# Mutational analysis of a minibinder against a Rieske domain

The target was a Rieske (2Fe-2S) domain protein from Acidimicrobiaceae: MAVVGRVEDFVDAKPRAVEVDGHPVCVVRIGDRFFAVDDICSHAHYRLSEGDVYEEELEIECWKHGSTFSLLDGRPQSLPATRPIGVHRISVREDGSVEVELGGDK

The starting design was a helical minibinder of 80 residues: GIEAALRFAYSIYQRRPSALPLKEEFRYARLFRERYGLSEKQAYALLSAINQAARRLKKGKIKKKPTPEEFRKQYDFFAQ

The two are predicted to dock like this:
């Protein structure tokens, strides 16, 4: 579990790369909701935090090959990616800190 | 070839400006490979170009459908 910033540090629909316990994580804020997923695309080693977020669909797109993933469950929504990415727990503390806890599944 | 596949892929986007479901992506990928002789990478790049154009238009990131030339440029990028 790690504090990755404050609520106000996250711009709506603008993904942000952070590191949690040595793992690259992509944090996305959409309104009052926060999402945390692996920052490395499962298809290739490009960072999802460098791509576009589609707020209505709750998806993030890899800029290099156009794969998209659900921010909710990490499942790929378009080719070429066929493997899911990790989804992590994210919450806002009372003091406005945003915390990420890596998912327990390996 | 690739020139005919590009025209066909663009027509798919024009008929249905929405992202293709994964099942349809697999079907078109097979068609591009078998009928047009494309590599797997080329087939996926065409599909990514279709889907990105549809997603960006729906979001309002672009106000008009890409021209065939703009579509080809995006394909070229994805196929690298």
């Amino acid at each position: 579990m790690a504090v990755v910033g404050r609520v106000e540090d996250f711009v709506d629909a603008k993904p942000r790369a952070v590191e949690v316990d040595g793992h690259p994580v992509c944090v996305v804020r959409i309104g009052d909701r926060f999402f945390a997923v692996d920052d490395i695309c499962s298809h290739a080693h490009y960072r999802l935090s460098e791509g576009d977020v589609y707020e209505e669909e709750l998806e993030i797109e890899c800029w290099k090959h156009g794969s998209t993933f659900s921010l909710l469950d990490g499942r790929p929504q378009s080719l070429p990616a066929t493997r899911p990415i990790g989804v992590h727990r994210i919450s806002v503390r009372e003091d406005g800190s945003v915390e990420v806890e890596l998912g327990g599944d390996k | 070839g690739i020139e005919a596949a590009l025209r066909f892929a663009y027509s798919i986007y024009q008929r249905r400006p929405s992202a293709l479901p994964l099942k349809e992506e697999f079907r078109y990928a097979r068609l591009f490979r078998e009928r047009y002789g494309l590599s797997e990478k080329q087939a996926y790049a065409l599909l990514s170009a279709i889907n990105q154009a549809a997603r960006r238009l729906k979001k309002g990131k672009i106000k008009k459908k890409p021209t065939p030339e703009e579509f080809r440029k995006q394909y070229d990028f994805f196929a690298q």

The site had three parts. A target loop carrying Leu79 and Pro80 lay against binder Leu22, Glu25 and Phe26 (helix 2) and Tyr44 (helix 3). Around target Tyr54, the acidic Asp52, Glu55, Glu57 and Glu61 paired with binder Lys61, Lys59, Lys58 and Arg55, respectively. Target Trp63 to Gly66 met binder Phe77 and Phe78 (helix 4). All structures and binding effects described here were computed by a predictive model, not measured in a laboratory.

(1) The helix 3 mutation p.Leu47Lys made predicted binding much weaker. Binder Leu47 had only grazed target Leu79, and the variant could not be placed reliably on the target. A charge at this hydrophobic position may have disturbed the binder's own packing.

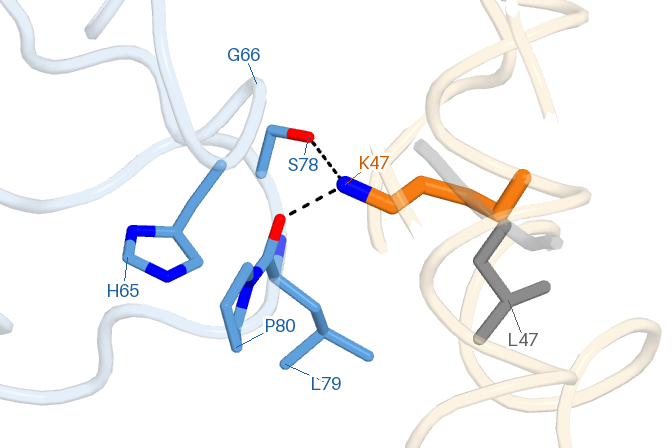
p.Leu47Lys near target His65 and Leu79, with the old side chain gray, the new one orange and target residues blue. Here and below, any dashes link polar atoms that lie close in one sampled model; some don't hold up in repeat predictions, and the text doesn't count them.

(2) At the same position, p.Leu47Asn was computed to be strongly unfavorable. No dependable complex emerged with this neutral amide either, suggesting that the loss of hydrophobic bulk mattered more than charge.

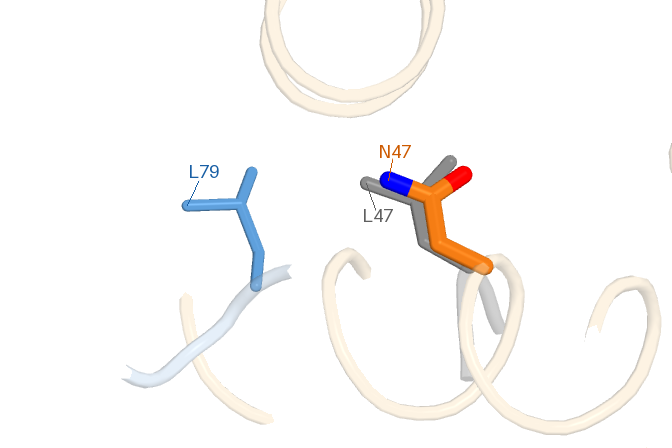
p.Leu47Asn beside target Leu79.

(3) With p.Phe26Glu, p.Arg55Asn and p.Lys61Arg, the modelled interface deteriorated sharply. The new contacts were uncertain. Glutamate would be a poor partner for target Leu79, and asparagine could not reproduce the salt bridge from binder Arg55 to target Glu61, whereas binder position 61 kept its charge. The individual effects were not separated.

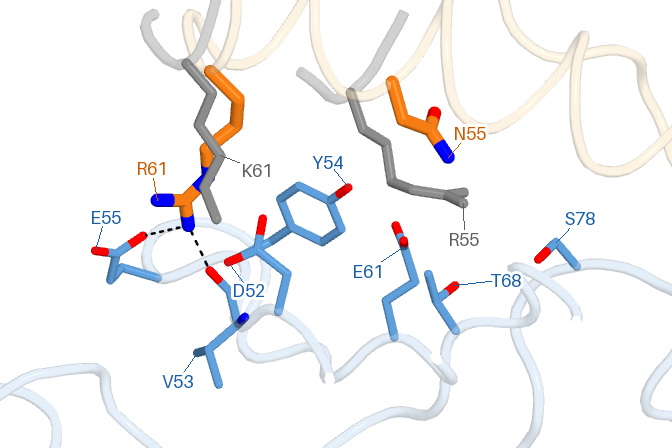
p.Arg55Asn and p.Lys61Arg with target Asp52, Tyr54, Glu61 and Thr68.

(4) The combination of p.Leu22Tyr, p.Glu25Leu, p.Arg55Leu and p.Lys58Arg was predicted to be very harmful. It gave no well-defined binding mode. Binder Glu25 had hydrogen-bonded to the backbone of target Leu79, and binder Arg55 had paired with target Glu61. Leucine can do neither, which may have contributed.

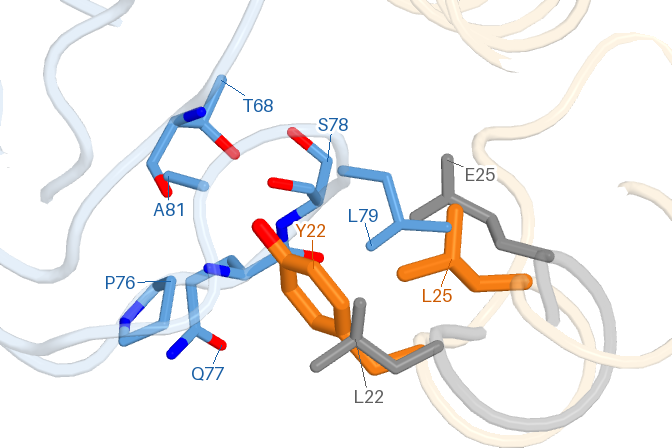
p.Leu22Tyr and p.Glu25Leu, overlaid on the baseline pose, near target Pro76 to Leu79.

(5) Together, p.Glu25Gln, p.Tyr44Asn and p.Phe78Tyr improved the modelled interface, and this variant became the baseline. Binder Gln25 hydrogen-bonded to the backbone of target Gln77 as well as Leu79, plausibly because an amide both donates and accepts. The smaller binder Asn44 retained contact with target Pro80 but not Leu79, while binder Tyr78 still covered target Lys64 to Gly66. Binder Leu22 loosened from target Ser78, and binder Gln52 lost its hydrogen bond to target Glu61. No single mutation could be credited.

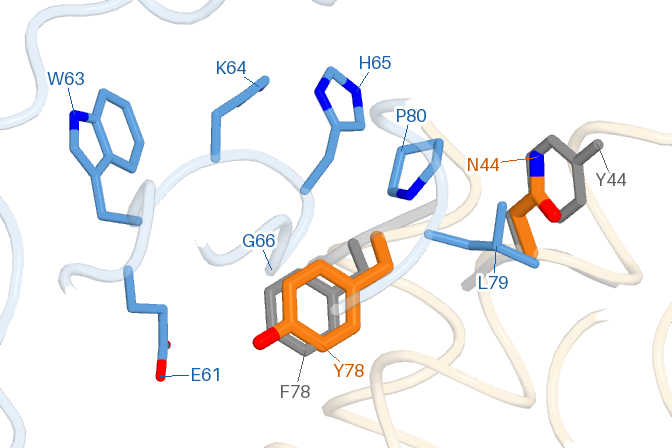
p.Phe78Tyr and p.Tyr44Asn with target Lys64 to Gly66, Leu79 and Pro80.

(6) A variant carrying p.Ala29Arg, p.Ser48Thr, p.Arg56Glu and p.Tyr78Lys had far weaker predicted binding. Its position on the target was unresolved. Possible causes included a bulky charge near target Leu79, crowding of the hydrogen bond from binder Ser48 to the target His65 backbone, an acid facing the acidic patch, and lysine replacing a ring beside target Lys64.

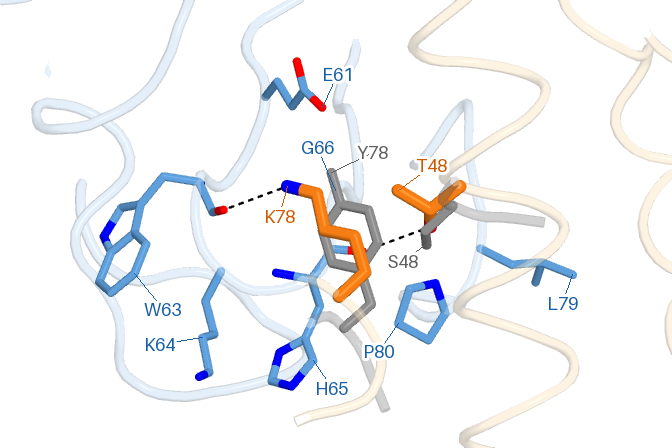
p.Tyr78Lys and p.Ser48Thr near target Lys64, His65 and Gly66.

(7) The set p.Leu22Tyr, p.Ser48Ala and p.Phe77Tyr was computed to be unfavorable. Binder Tyr22 settled against target Pro76 to Leu79, which leucine had only brushed, and hydrogen-bonded to the target Ala81 backbone. Binder Tyr77 bonded to the backbone of target Trp63 but left Lys64, and binder Arg55 and Tyr78 gained polar contacts with target Glu59 and Glu61, respectively. Binder Ala48, however, lacked the hydroxyl that had engaged target His65. The losses may have outweighed the gains, although the contacts alone did not settle this.

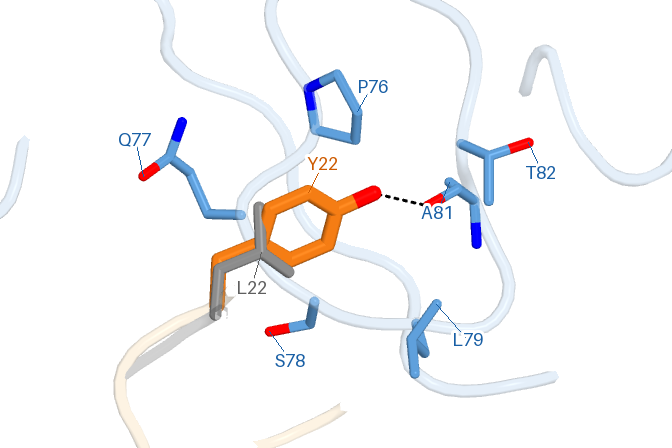
p.Leu22Tyr with target Pro76 to Leu79 and Ala81.

(8) After p.Gln25Thr and p.Arg56Ile, the modelled interface deteriorated severely, and no trustworthy arrangement was found. Threonine was probably too short to reach the backbone of target Gln77 and Leu79. Binder Arg56 had made only marginal contact with target Tyr54, but its charge may also have mattered.

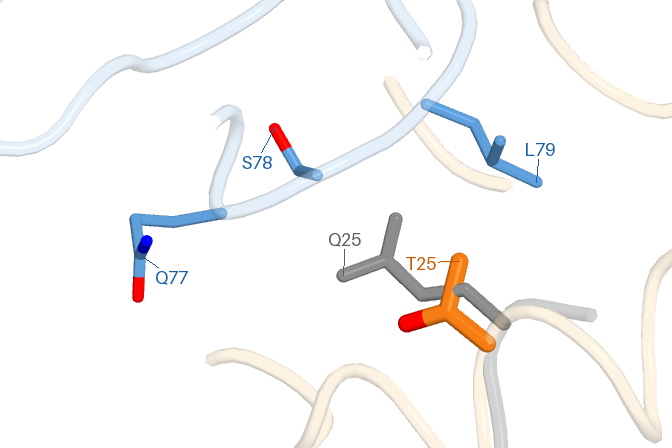
p.Gln25Thr beside target Gln77, Ser78 and Leu79.

(9) In helix 2, p.Phe26Tyr was predicted to be helpful and was carried forward. Both rings rested on target Leu79, and the added hydroxyl made no evident bond to the target, so the contacts left the gain unexplained.

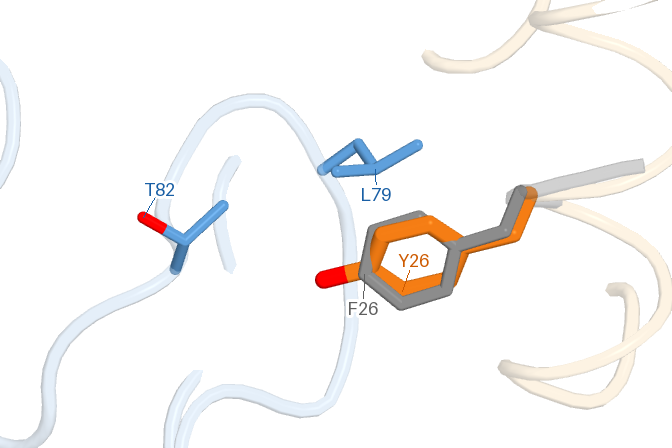
p.Phe26Tyr with target Leu79 and Thr82.

(10) The reversion p.Tyr78Phe left predicted binding about the same and was not retained. Either ring covered target Lys64 to Gly66, suggesting that the hydroxyl was dispensable. Binder Gln52 regained its hydrogen bond to target Glu61 without evident benefit.

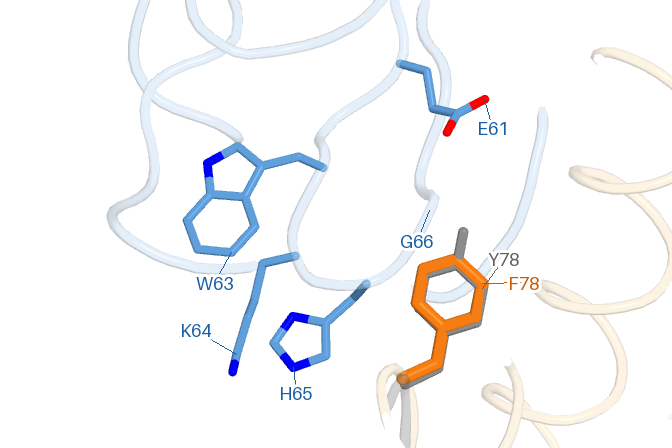
p.Tyr78Phe with target Glu61 and Trp63 to Gly66.

(11) In helix 3, p.Gln52His was predicted to be harmless but no better, and the baseline stood. Histidine hydrogen-bonded to target Glu61, which glutamine had scarcely reached. Binder Arg55 meanwhile lost its bond to the target Gly66 backbone, perhaps offsetting that gain.

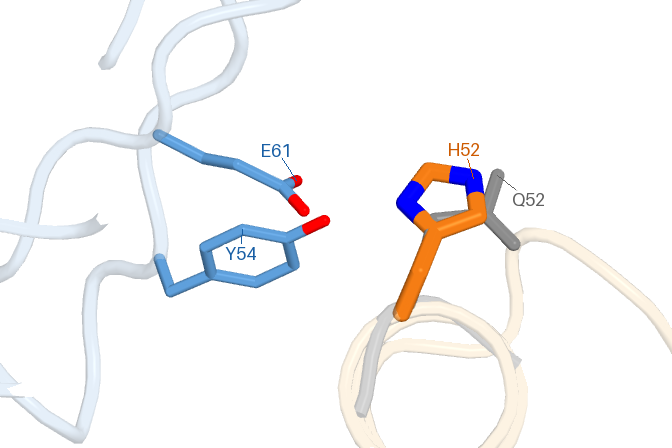
p.Gln52His near target Tyr54 and Glu61.

(12) Combining p.Leu22His, p.Tyr26Val and p.Arg55Ile weakened predicted binding greatly. The new contacts could not be assigned. Binder Arg55 had lain across target Tyr54 and Thr68 while bonding to Glu61, Gly66 and Ser78, a polar network that isoleucine could not supply. Valine may also have covered target Leu79 less well than tyrosine.

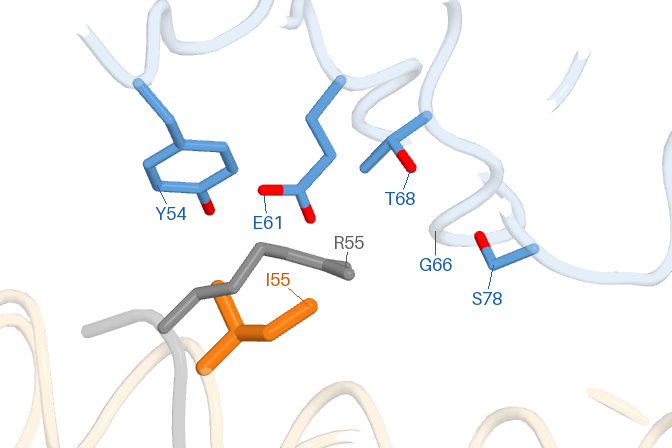
p.Arg55Ile among target Tyr54, Glu61, Gly66, Thr68 and Ser78.

(13) The pair p.Lys61Ile and p.Tyr78Phe was computed to be favorable and entered the baseline. Binder loop residue 61 exchanged its salt bridge with target Asp52 for light contact with Asp52 and Tyr54, while binder Phe78 preserved the ring packing. Hydrogen bonds appeared from binder Ser48 to the target Leu79 backbone and from binder Gln52 to target Glu61. Because p.Tyr78Phe alone had been neutral, the isoleucine probably made the difference, by itself or in combination, for reasons its own contacts did not reveal.

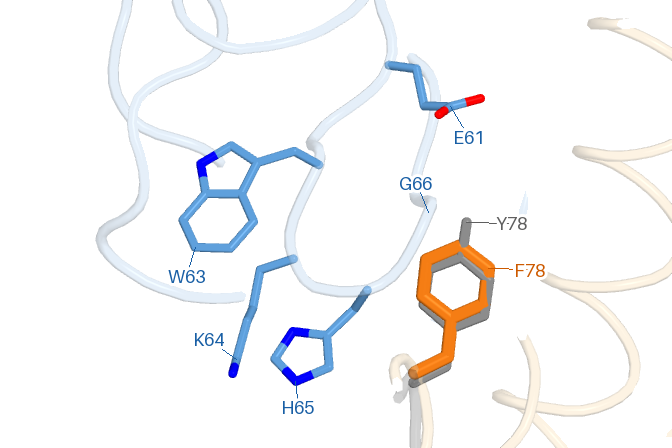
p.Tyr78Phe beside target Lys64, His65 and Gly66.

(14) Introducing p.Asn51Thr, p.Arg55Glu, p.Phe77Met and p.Phe78Leu was predicted to be highly harmful. No convincing complex was obtained. The charge reversal at binder position 55 would be expected to repel target Glu61, and both rings facing target Trp63 to Gly66 were gone. Either change could have been responsible.

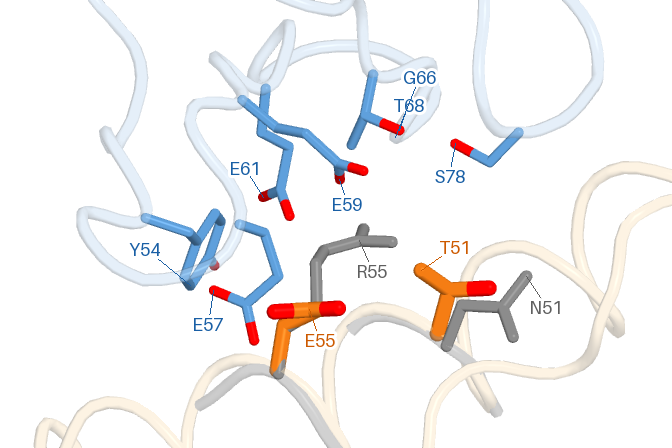
p.Arg55Glu and p.Asn51Thr, overlaid on the baseline pose, near target Tyr54, Glu61 and Ser78.

(15) With p.Ala5Gly, p.Ala29Leu, p.Gln52His and p.Ala53Pro, predicted binding was stronger, and all four were kept. Binder Leu29 pressed against target Leu79, which alanine had hardly reached, and binder His52 maintained the hydrogen bond to target Glu61. Binder Gly5 and Pro53 made no persistent target contact, although proline may have reshaped helix 3. Binder Arg56 gained a salt bridge to target Asp52, the binder Gln80 backbone bonded to target His65, and binder Ser48 lost its bond to target Leu79. Fuller burial of that leucine was a plausible cause, but was not tested alone.

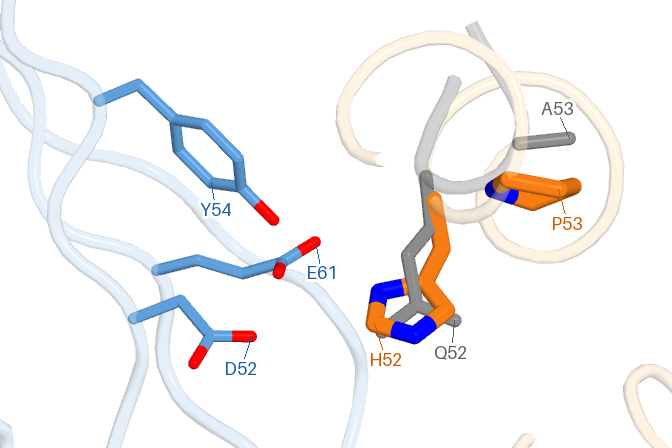
p.Gln52His and p.Ala53Pro with target Asp52, Tyr54 and Glu61.

(16) The helix 4 mutation p.Tyr75Phe was computed to be neutral and was not adopted. Neither side chain consistently touched the target, so the hydroxyl presumably had no interface role.

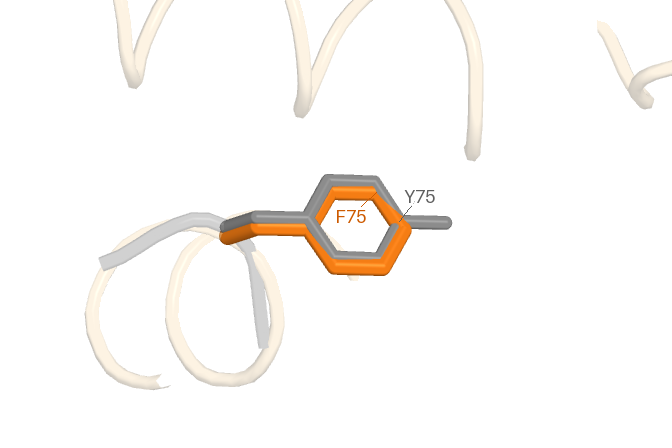
p.Tyr75Phe, with no target residue close enough to be drawn.

The best design was variant 15, whose confidently modelled interface was far better than that of the starting design. It carried p.Ala5Gly, p.Glu25Gln, p.Phe26Tyr, p.Ala29Leu, p.Tyr44Asn, p.Gln52His, p.Ala53Pro and p.Lys61Ile.

Its sequence was: GIEAGLRFAYSIYQRRPSALPLKEQYRYLRLFRERYGLSEKQANALLSAINHPARRLKKGIIKKKPTPEEFRKQYDFFAQ

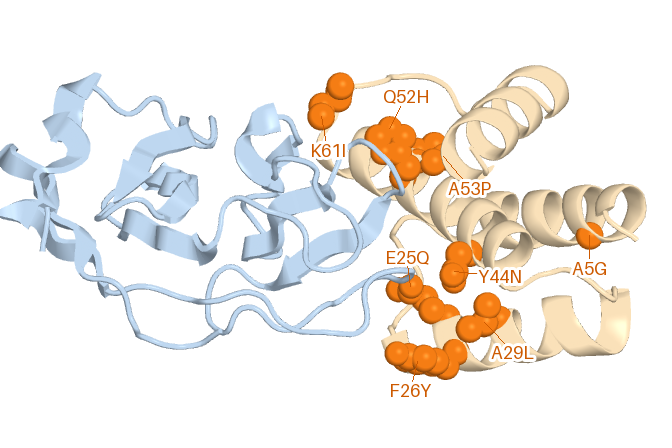
The final complex, with the target pale blue, the binder pale orange and side chains differing from the start as orange spheres.

Around target Leu79, the predictions favored designs with tyrosine at binder position 26 and leucine at 29 as nonpolar cover, and glutamine at 25 to bond to the loop backbone. Across the acidic patch, they favored keeping binder Arg55 against target Tyr54 and Glu61, flanked by basic residues at binder positions 56, 58 and 59 and glutamine or histidine at 52. The salt bridge from binder position 61 was dispensable. At target Trp63 to Gly66, the preferred designs had binder Phe77, phenylalanine or tyrosine at 78, and serine at 48 for a hydrogen bond to the target backbone.

The predictions most directly disfavored lysine or asparagine in place of binder Leu47, despite its slight contact with the target. Every variant that replaced binder Arg55 or removed the ring at position 78 also fared far worse, although each carried other mutations.